Scientist: The target is an Mrr N-terminal domain-containing protein from Sphingobacteriaceae, with the sequence MATKEQIKAEIFFSMFKRLHAPVINDIVVVGIVRALLNKKYQYHLDTDEFNTIGDELADAHLFRWNDNGQLALTAEGLAYMTRFK

The starting nanobody, numbered sequentially along its chain, is QVQLVESGGSLVQPGGSLRLSCAASGRTSSINEMGWFRQAPGKEREFVAAILLVIDTPNYADSAKGRFTLSRDNTKNTVYLQMNSLKPDDTAVYYCAAVRKGRRSFLSDKSDYWGQGTQVTVSS

Co-folded model of the target and the binder:
Amino acid sequence: MATKEQIKAEIFFSMFKRLHAPVINDIVVVGIVRALLNKKYQYHLDTDEFNTIGDELADAHLFRWNDNGQLALTAEGLAYMTRFK
Amino acid sequence: QVQLVESGGSLVQPGGSLRLSCAASGRTSSINEMGWFRQAPGKEREFVAAILLVIDTPNYADSAKGRFTLSRDNTKNTVYLQMNSLKPDDTAVYYCAAVRKGRRSFLSDKSDYWGQGTQVTVSS
């Protein structure tokens, strides 16, 4: 069973793995995240949960909500990834 | 206001283990990242390990990787540093640090909150 923190970690680190070289403002693709979480944890992420989790990730400054309502990687989130090599 | 209190520092032989604790109190919901720095006599304070609370994922300085484990109590605002295979070079005052949520939300030498430190001595 996936914890809320595991889901948030998967959203963040999947950017790193999916995009080889992510850049500021790269967006989270919800369909990819849902597929990943279903495959790895047998977990269905619904829209309300994603919005709640997205708010928490934005509050931590890894992401921000853009004008299209998408979760976009911040400069701070990109820089933080370097601490994981 | 957040207060950080370290504990667990001790004298230990090379190869030994210690567990350090850092308890946070006050406005702990404002904390974004918590972790540990250390300072040996005559040296600059250096990063050891940190955990970003939103993703509950620790990261480590190269000197700590493989030997130290940072973890968190899910029901308390306490982080732990389990230190194994201790070496004399690990001798230092260990400081807990935390940063609040904001534009600069990740641990550095300019972190918002610091504990008083706990002495770790690794010696025969």

Colleague: All structures and binding changes here are computed predictions, not laboratory measurements.

Scientist: What does Leu52→Phe/Arg103→Tyr do to the nanobody?

Colleague: Computed binding goes down sharply. Leu52, in CDR2, packs against the target's Leu62 and Tyr80, while Arg103, in CDR3, has no lasting contact. The mutant cannot be placed reliably on the target. Phenylalanine may be too bulky, but the two replacements cannot be judged separately.

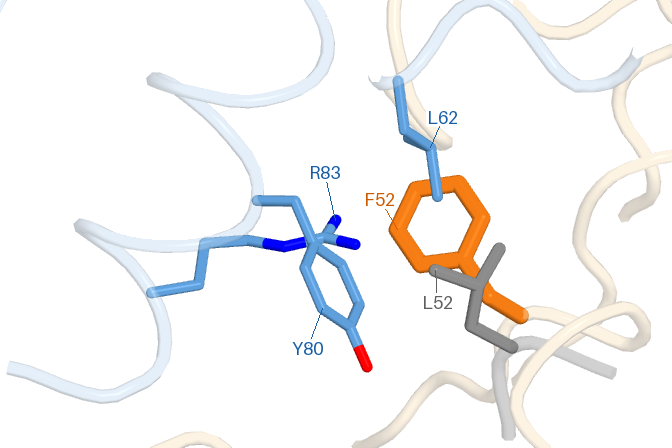
Leu52→Phe near Leu62, Tyr80 and Arg83, with the old side chain gray, the new one orange and target residues blue. Dashes in these pictures mark polar contacts in a single prediction; a bond that most other predictions lack is treated as absent in the text.

Scientist: And Leu52→Ile alone?

Colleague: It is a much poorer predicted binder, with no dependable pose. Isoleucine is just as large and hydrophobic but branches nearer the backbone, so the fit against the target's Leu62 and Tyr80 probably depends on shape.

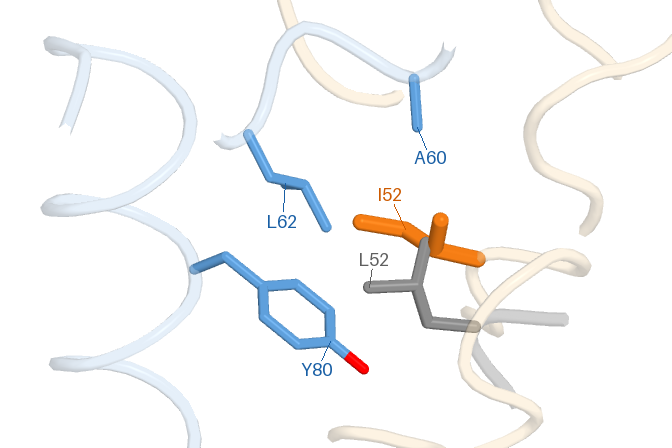
Leu52→Ile with the target's Ala60, Leu62 and Tyr80.

Scientist: What about Glu33→Ala, in CDR1?

Colleague: Computed binding drops steeply. Glu33 hydrogen-bonds to and packs against the target's Tyr80, and forms a salt bridge with its Arg83. Alanine can make neither polar interaction, which may explain why the pose becomes uncertain.

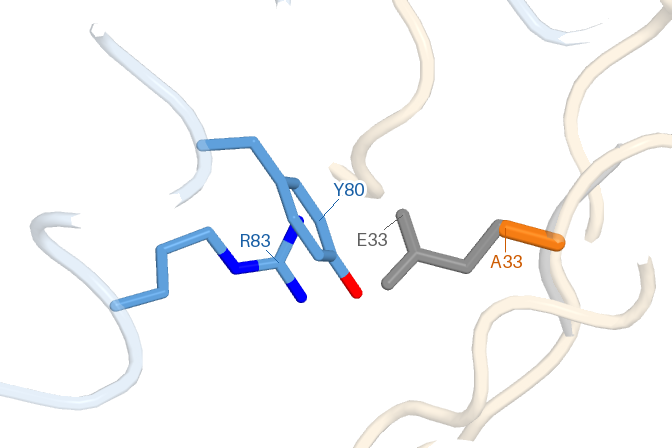
Glu33→Ala laid onto the earlier pose, with the target's Tyr80 and Arg83.

Scientist: How does Thr57→Val, in CDR2, fare?

Colleague: This is a much better predicted binder and becomes the working design. Both side chains lie against the target's Phe13 and Phe84. Valine keeps threonine's shape but swaps its hydroxyl for a methyl, which likely suits those nonpolar rings. The gain comes despite losing a backbone hydrogen bond from the binder's Gly102 to the target's His61.

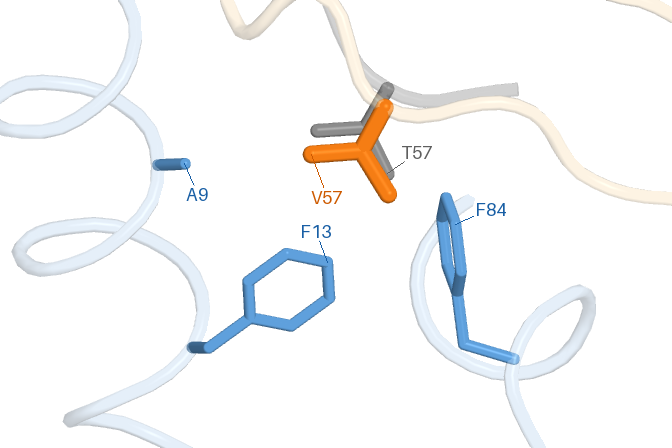
Thr57→Val with the target's Ala9, Phe13 and Phe84.

Scientist: With Val57 in place, what does Leu52→Ser do?

Colleague: Computed binding goes far down, and no trustworthy pose emerges. Small, polar serine presumably leaves a gap where leucine covers the target's Leu62 and Tyr80.

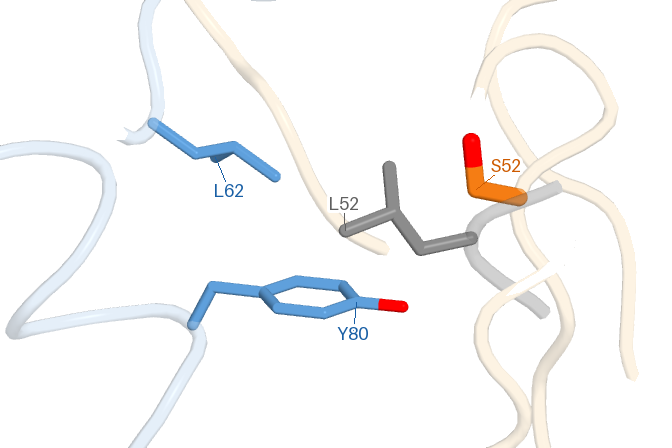
Leu52→Ser with the target's Leu62 and Tyr80.

Scientist: And Leu52→Met?

Colleague: The mutant is a poorer predicted binder. Methionine still rests on the target's Leu62 and Tyr80, but the working design's hydrogen bond from Asn59 to the target's Arg83 disappears. A flexible, unbranched chain may fill this space less snugly.

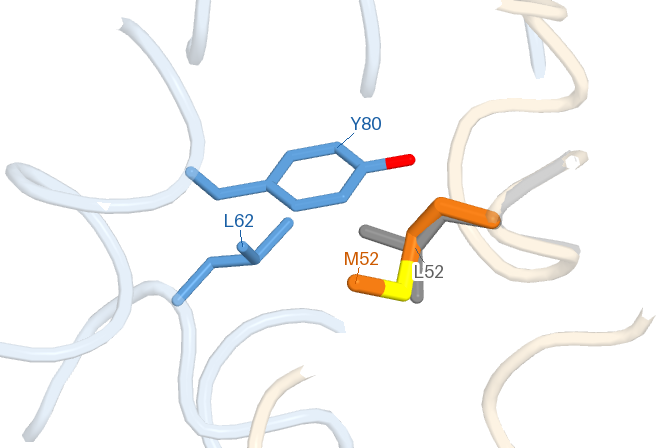
Leu52→Met with the target's Leu62 and Tyr80.

Scientist: What happens with Leu52→Ile alongside Val57?

Colleague: Computed binding again falls a long way, leaving the pose unresolved. Valine at 57 apparently cannot offset the altered branching beside the target's Leu62 and Tyr80.

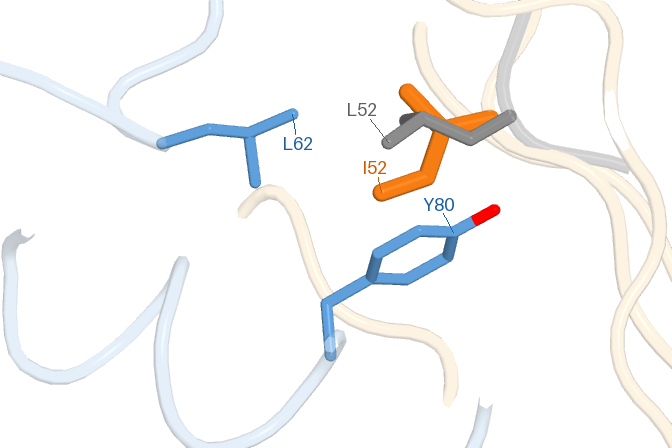
Leu52→Ile with the target's Leu62 and Tyr80.

Scientist: And Glu33→Ala in this background?

Colleague: It too is a far poorer predicted binder, without a reliable placement. Glutamate's hold on the target's Tyr80 and Arg83 seems necessary with either residue at 57.

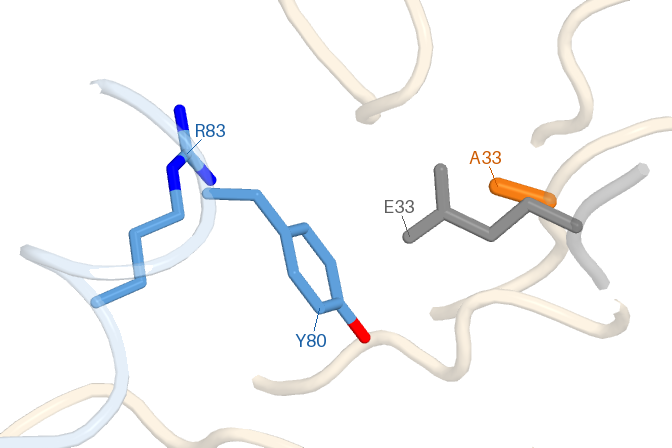
Glu33→Ala with the target's Tyr80 and Arg83.

Scientist: What comes of Val54→Ala, in CDR2?

Colleague: A large fall in computed binding. Val54 nestles among the target's Lys8, Glu56, Leu57 and Ala60. Alanine is probably too short to fill that hollow, and the mutant has no convincing pose.

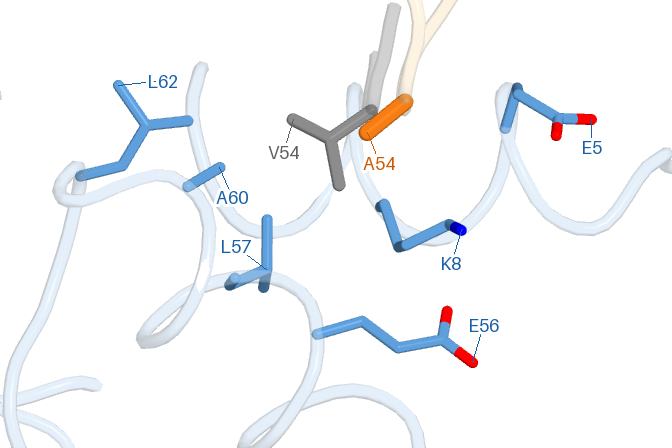
Val54→Ala laid onto the earlier pose, with target residues including Lys8, Glu56, Leu57 and Ala60.

Scientist: How about Pro58→Thr, in the same loop?

Colleague: That makes a much poorer predicted binder. Either residue only grazes the target's Phe84, but the binder's Val54 loses its packing on the target's Glu56 and Leu57, and Asn59 loses its hydrogen bond to the target's Arg83. Proline's rigid ring may hold CDR2 in shape for its neighbors.

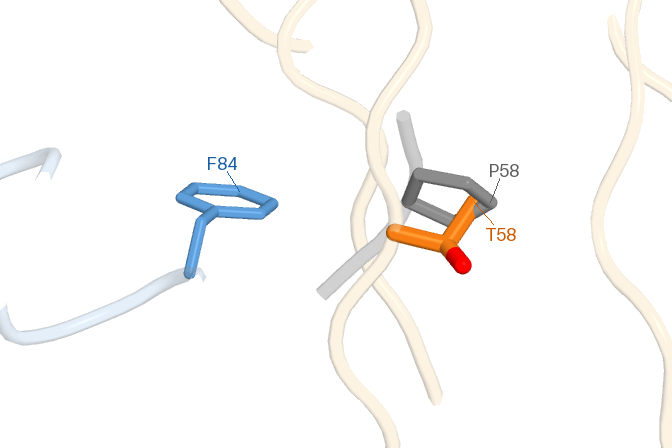
Pro58→Thr with the target's Phe84.

Scientist: What does Leu52→Lys give?

Colleague: Computed binding goes down heavily, and the binder's placement is uncertain. Lysine would bring a charge to the largely nonpolar patch of the target's Leu62 and Tyr80, where shedding water is likely costly.

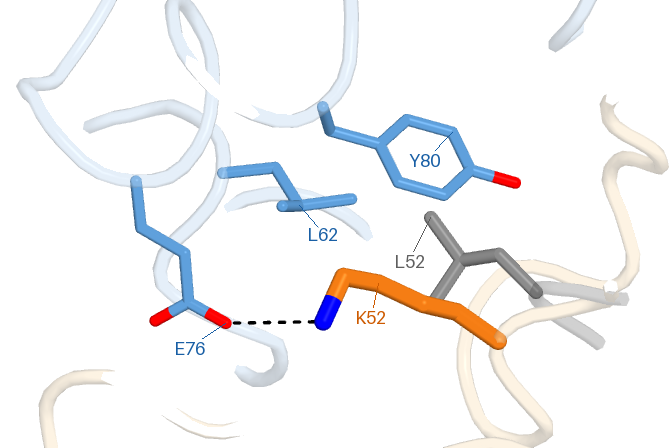
Leu52→Lys with the target's Leu62, Glu76 and Tyr80.

Scientist: And Leu53→Thr, next door?

Colleague: It is a poorer predicted binder. Old and new side chains hardly reach the target's Glu5, so direct contacts explain little. The binder's Asn59 loses its hydrogen bond to the target's Arg83, perhaps through a shift in CDR2.

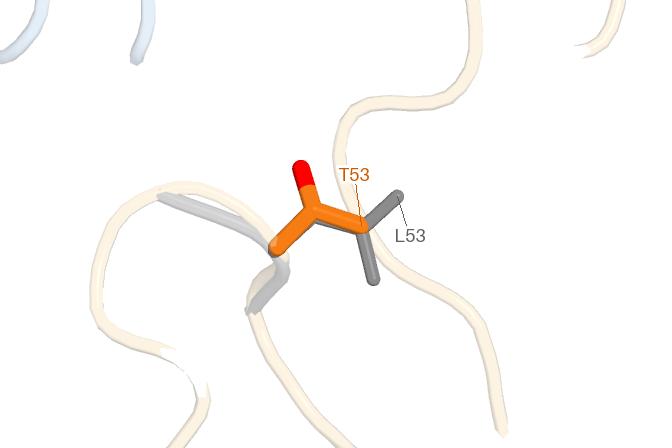
Leu53→Thr, with no target residue close enough to be drawn.

Scientist: What about Leu53→Val/Arg104→Gly?

Colleague: Computed binding goes up, and both replacements enter the working design. Val53, like leucine, only brushes the target's Glu5. In CDR3, Arg104 has no persistent contact, whereas Gly104 makes a backbone hydrogen bond to the target's His61. Glycine's flexibility may allow that approach, but neither replacement can be credited alone.

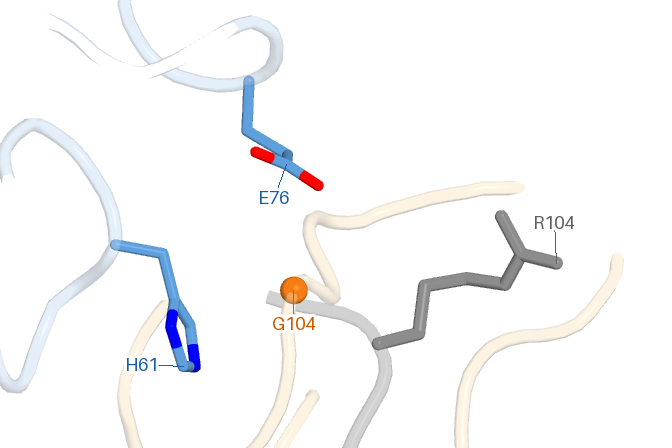
Arg104→Gly with the target's His61 and Glu76, the old binder laid onto the new pose.

Scientist: From there, how does Phe106→Ile, in CDR3, turn out?

Colleague: The mutant is a far poorer predicted binder. Phe106 spans the target's His61, Glu76 and Tyr80, while isoleucine packs on Ala79 and Tyr80. Elsewhere, the binder's Val54 trades the target's Glu56 and Leu57 for Leu62, and Asn59 loses its hydrogen bond to Tyr80. The binder's Ile55 gains packing on the target's Phe12, and Lys101 a salt bridge to its Asp59, without compensating. The flat ring may help seat the whole interface.

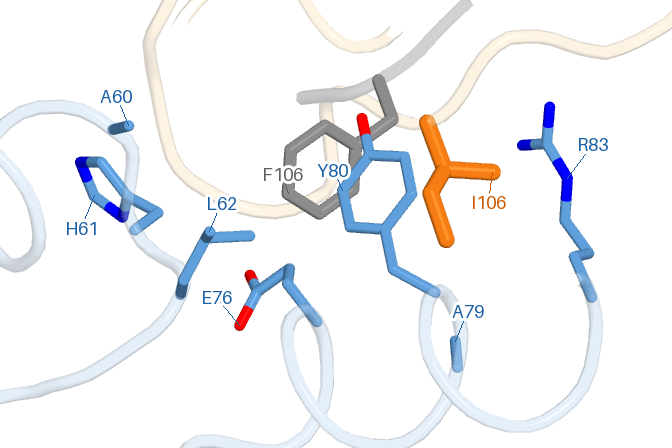
Phe106→Ile with target residues including His61, Glu76, Ala79 and Tyr80.

Scientist: What does Leu52→Met do in this working design?

Colleague: Here computed binding goes down sharply. Methionine keeps the contacts with the target's Leu62 and Tyr80, and the binder's Ile55 picks up the target's Phe12, but Phe106 comes away from the target's His61. The different shape at 52 may unsettle the packing around it.

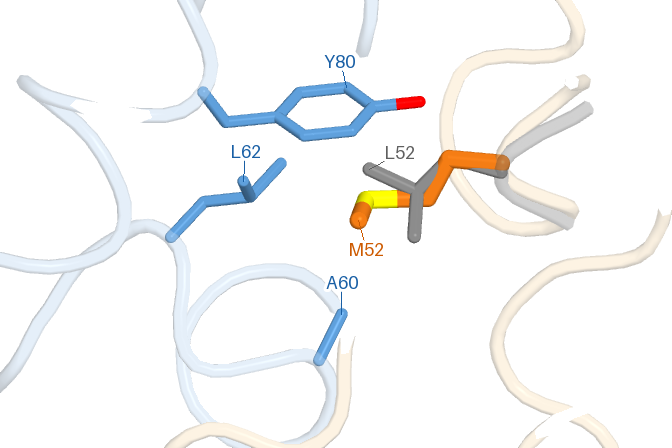
Leu52→Met with the target's Ala60, Leu62 and Tyr80.

Scientist: And Gly104→Ala?

Colleague: Computed binding is essentially unchanged, and the working design keeps glycine. Alanine loses the backbone hydrogen bond to the target's His61 and only skims His61 and Glu76. That suggests the bond is dispensable, and cautions against crediting it for the earlier gain.

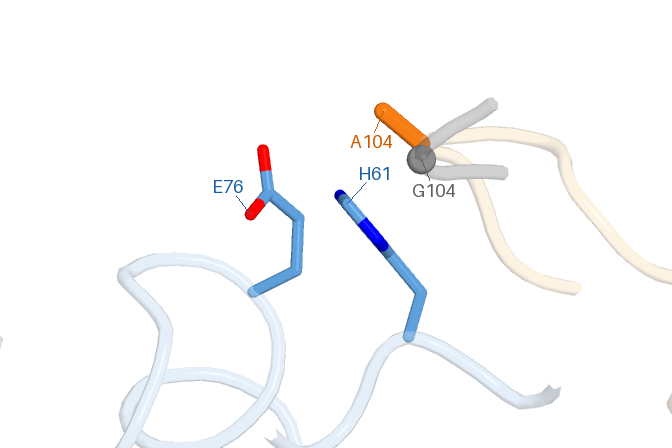
Gly104→Ala with the target's His61 and Glu76.

Scientist: How does Leu52→Thr compare?

Colleague: It is a much poorer predicted binder, lacking a credible pose. Threonine is short, polar and branched near the backbone, so it probably cannot reproduce leucine's packing on the target's Leu62 and Tyr80.

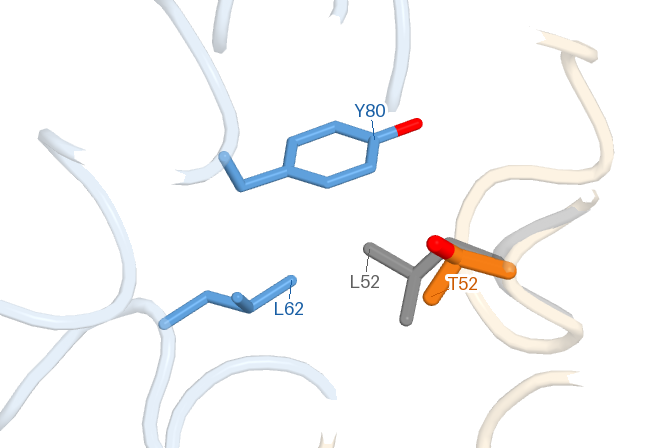
Leu52→Thr with the target's Leu62 and Tyr80.

Scientist: What about Gly104→Ile/Phe106→Tyr?

Colleague: Computed binding plunges, and the pose cannot be trusted. Isoleucine adds bulk where glycine hydrogen-bonds to the target's His61, and tyrosine adds a hydroxyl to the ring lying against the target's His61, Glu76 and Tyr80. Either could crowd the site, and their effects cannot be separated.

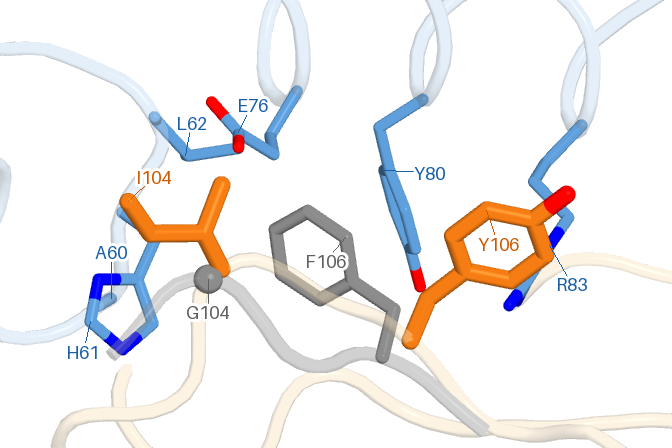
Gly104→Ile/Phe106→Tyr laid onto the earlier pose, with target residues including His61, Glu76 and Tyr80.

Scientist: And Gly102→Asp, in CDR3?

Colleague: This is a better predicted binder and becomes the working design. Gly102 makes only glancing contact with the target's Asp59 and His61, and aspartate has no stable contact at all. However, the binder's Lys101 gains a backbone hydrogen bond to His61, and its Ser105 now packs against that histidine. The benefit is probably indirect, through the loop's conformation.

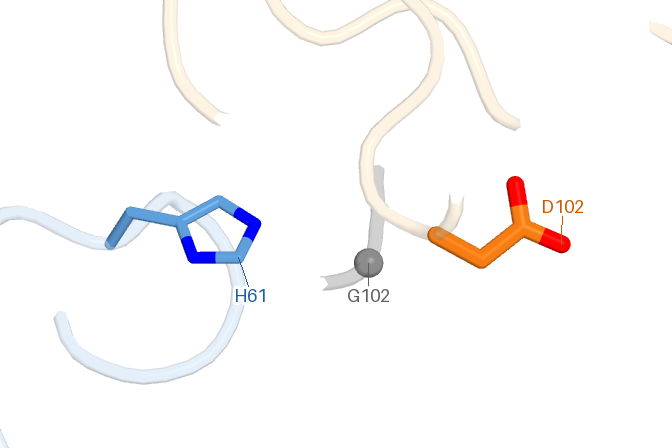
Gly102→Asp with the target's His61.

Scientist: Which design comes out best overall?

Colleague: The one carrying Leu53→Val/Thr57→Val/Gly102→Asp/Arg104→Gly. It is a far better predicted binder than the starting nanobody, with a confidently modelled interface. Its sequence is QVQLVESGGSLVQPGGSLRLSCAASGRTSSINEMGWFRQAPGKEREFVAAILVVIDVPNYADSAKGRFTLSRDNTKNTVYLQMNSLKPDDTAVYYCAAVRKDRGSFLSDKSDYWGQGTQVTVSS

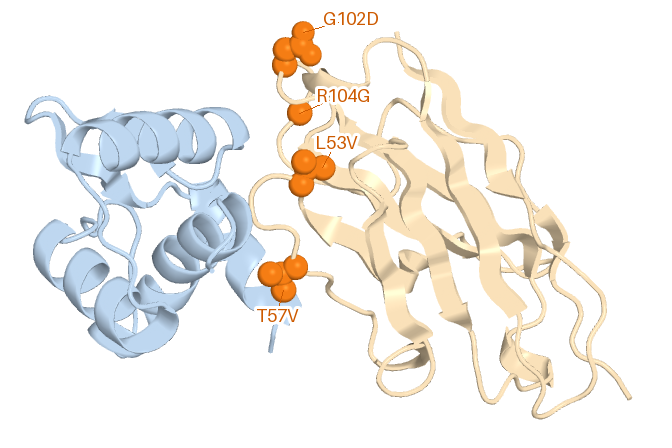
The whole final complex, with the target pale blue, the binder pale orange and side chains that differ from the start as orange spheres.

Scientist: So what does this target want from a binder?

Colleague: The predictions favor closely fitted nonpolar packing, supported by well-placed polar bonds. The target's Tyr80 is central, meeting the binder's Glu33, Leu52, Asn59 and Phe106. Position 33 favors glutamate, whose charge also pairs with the target's Arg83. Position 52 favors leucine over every alternative tried, and 106 favors phenylalanine's ring. Valine suits both 54, in the hollow by the target's Leu57 and Ala60, and 57, against its Phe13 and Phe84.

Residues that scarcely contact the target matter too. The predictions favor Pro58 and Asp102, probably for loop shape, and Val53 together with Gly104, although alanine serves about as well at 104. They argue against shrinking 33 or 54 to alanine, reshaping 52 or 106, and placing threonine at 53, 57 or 58.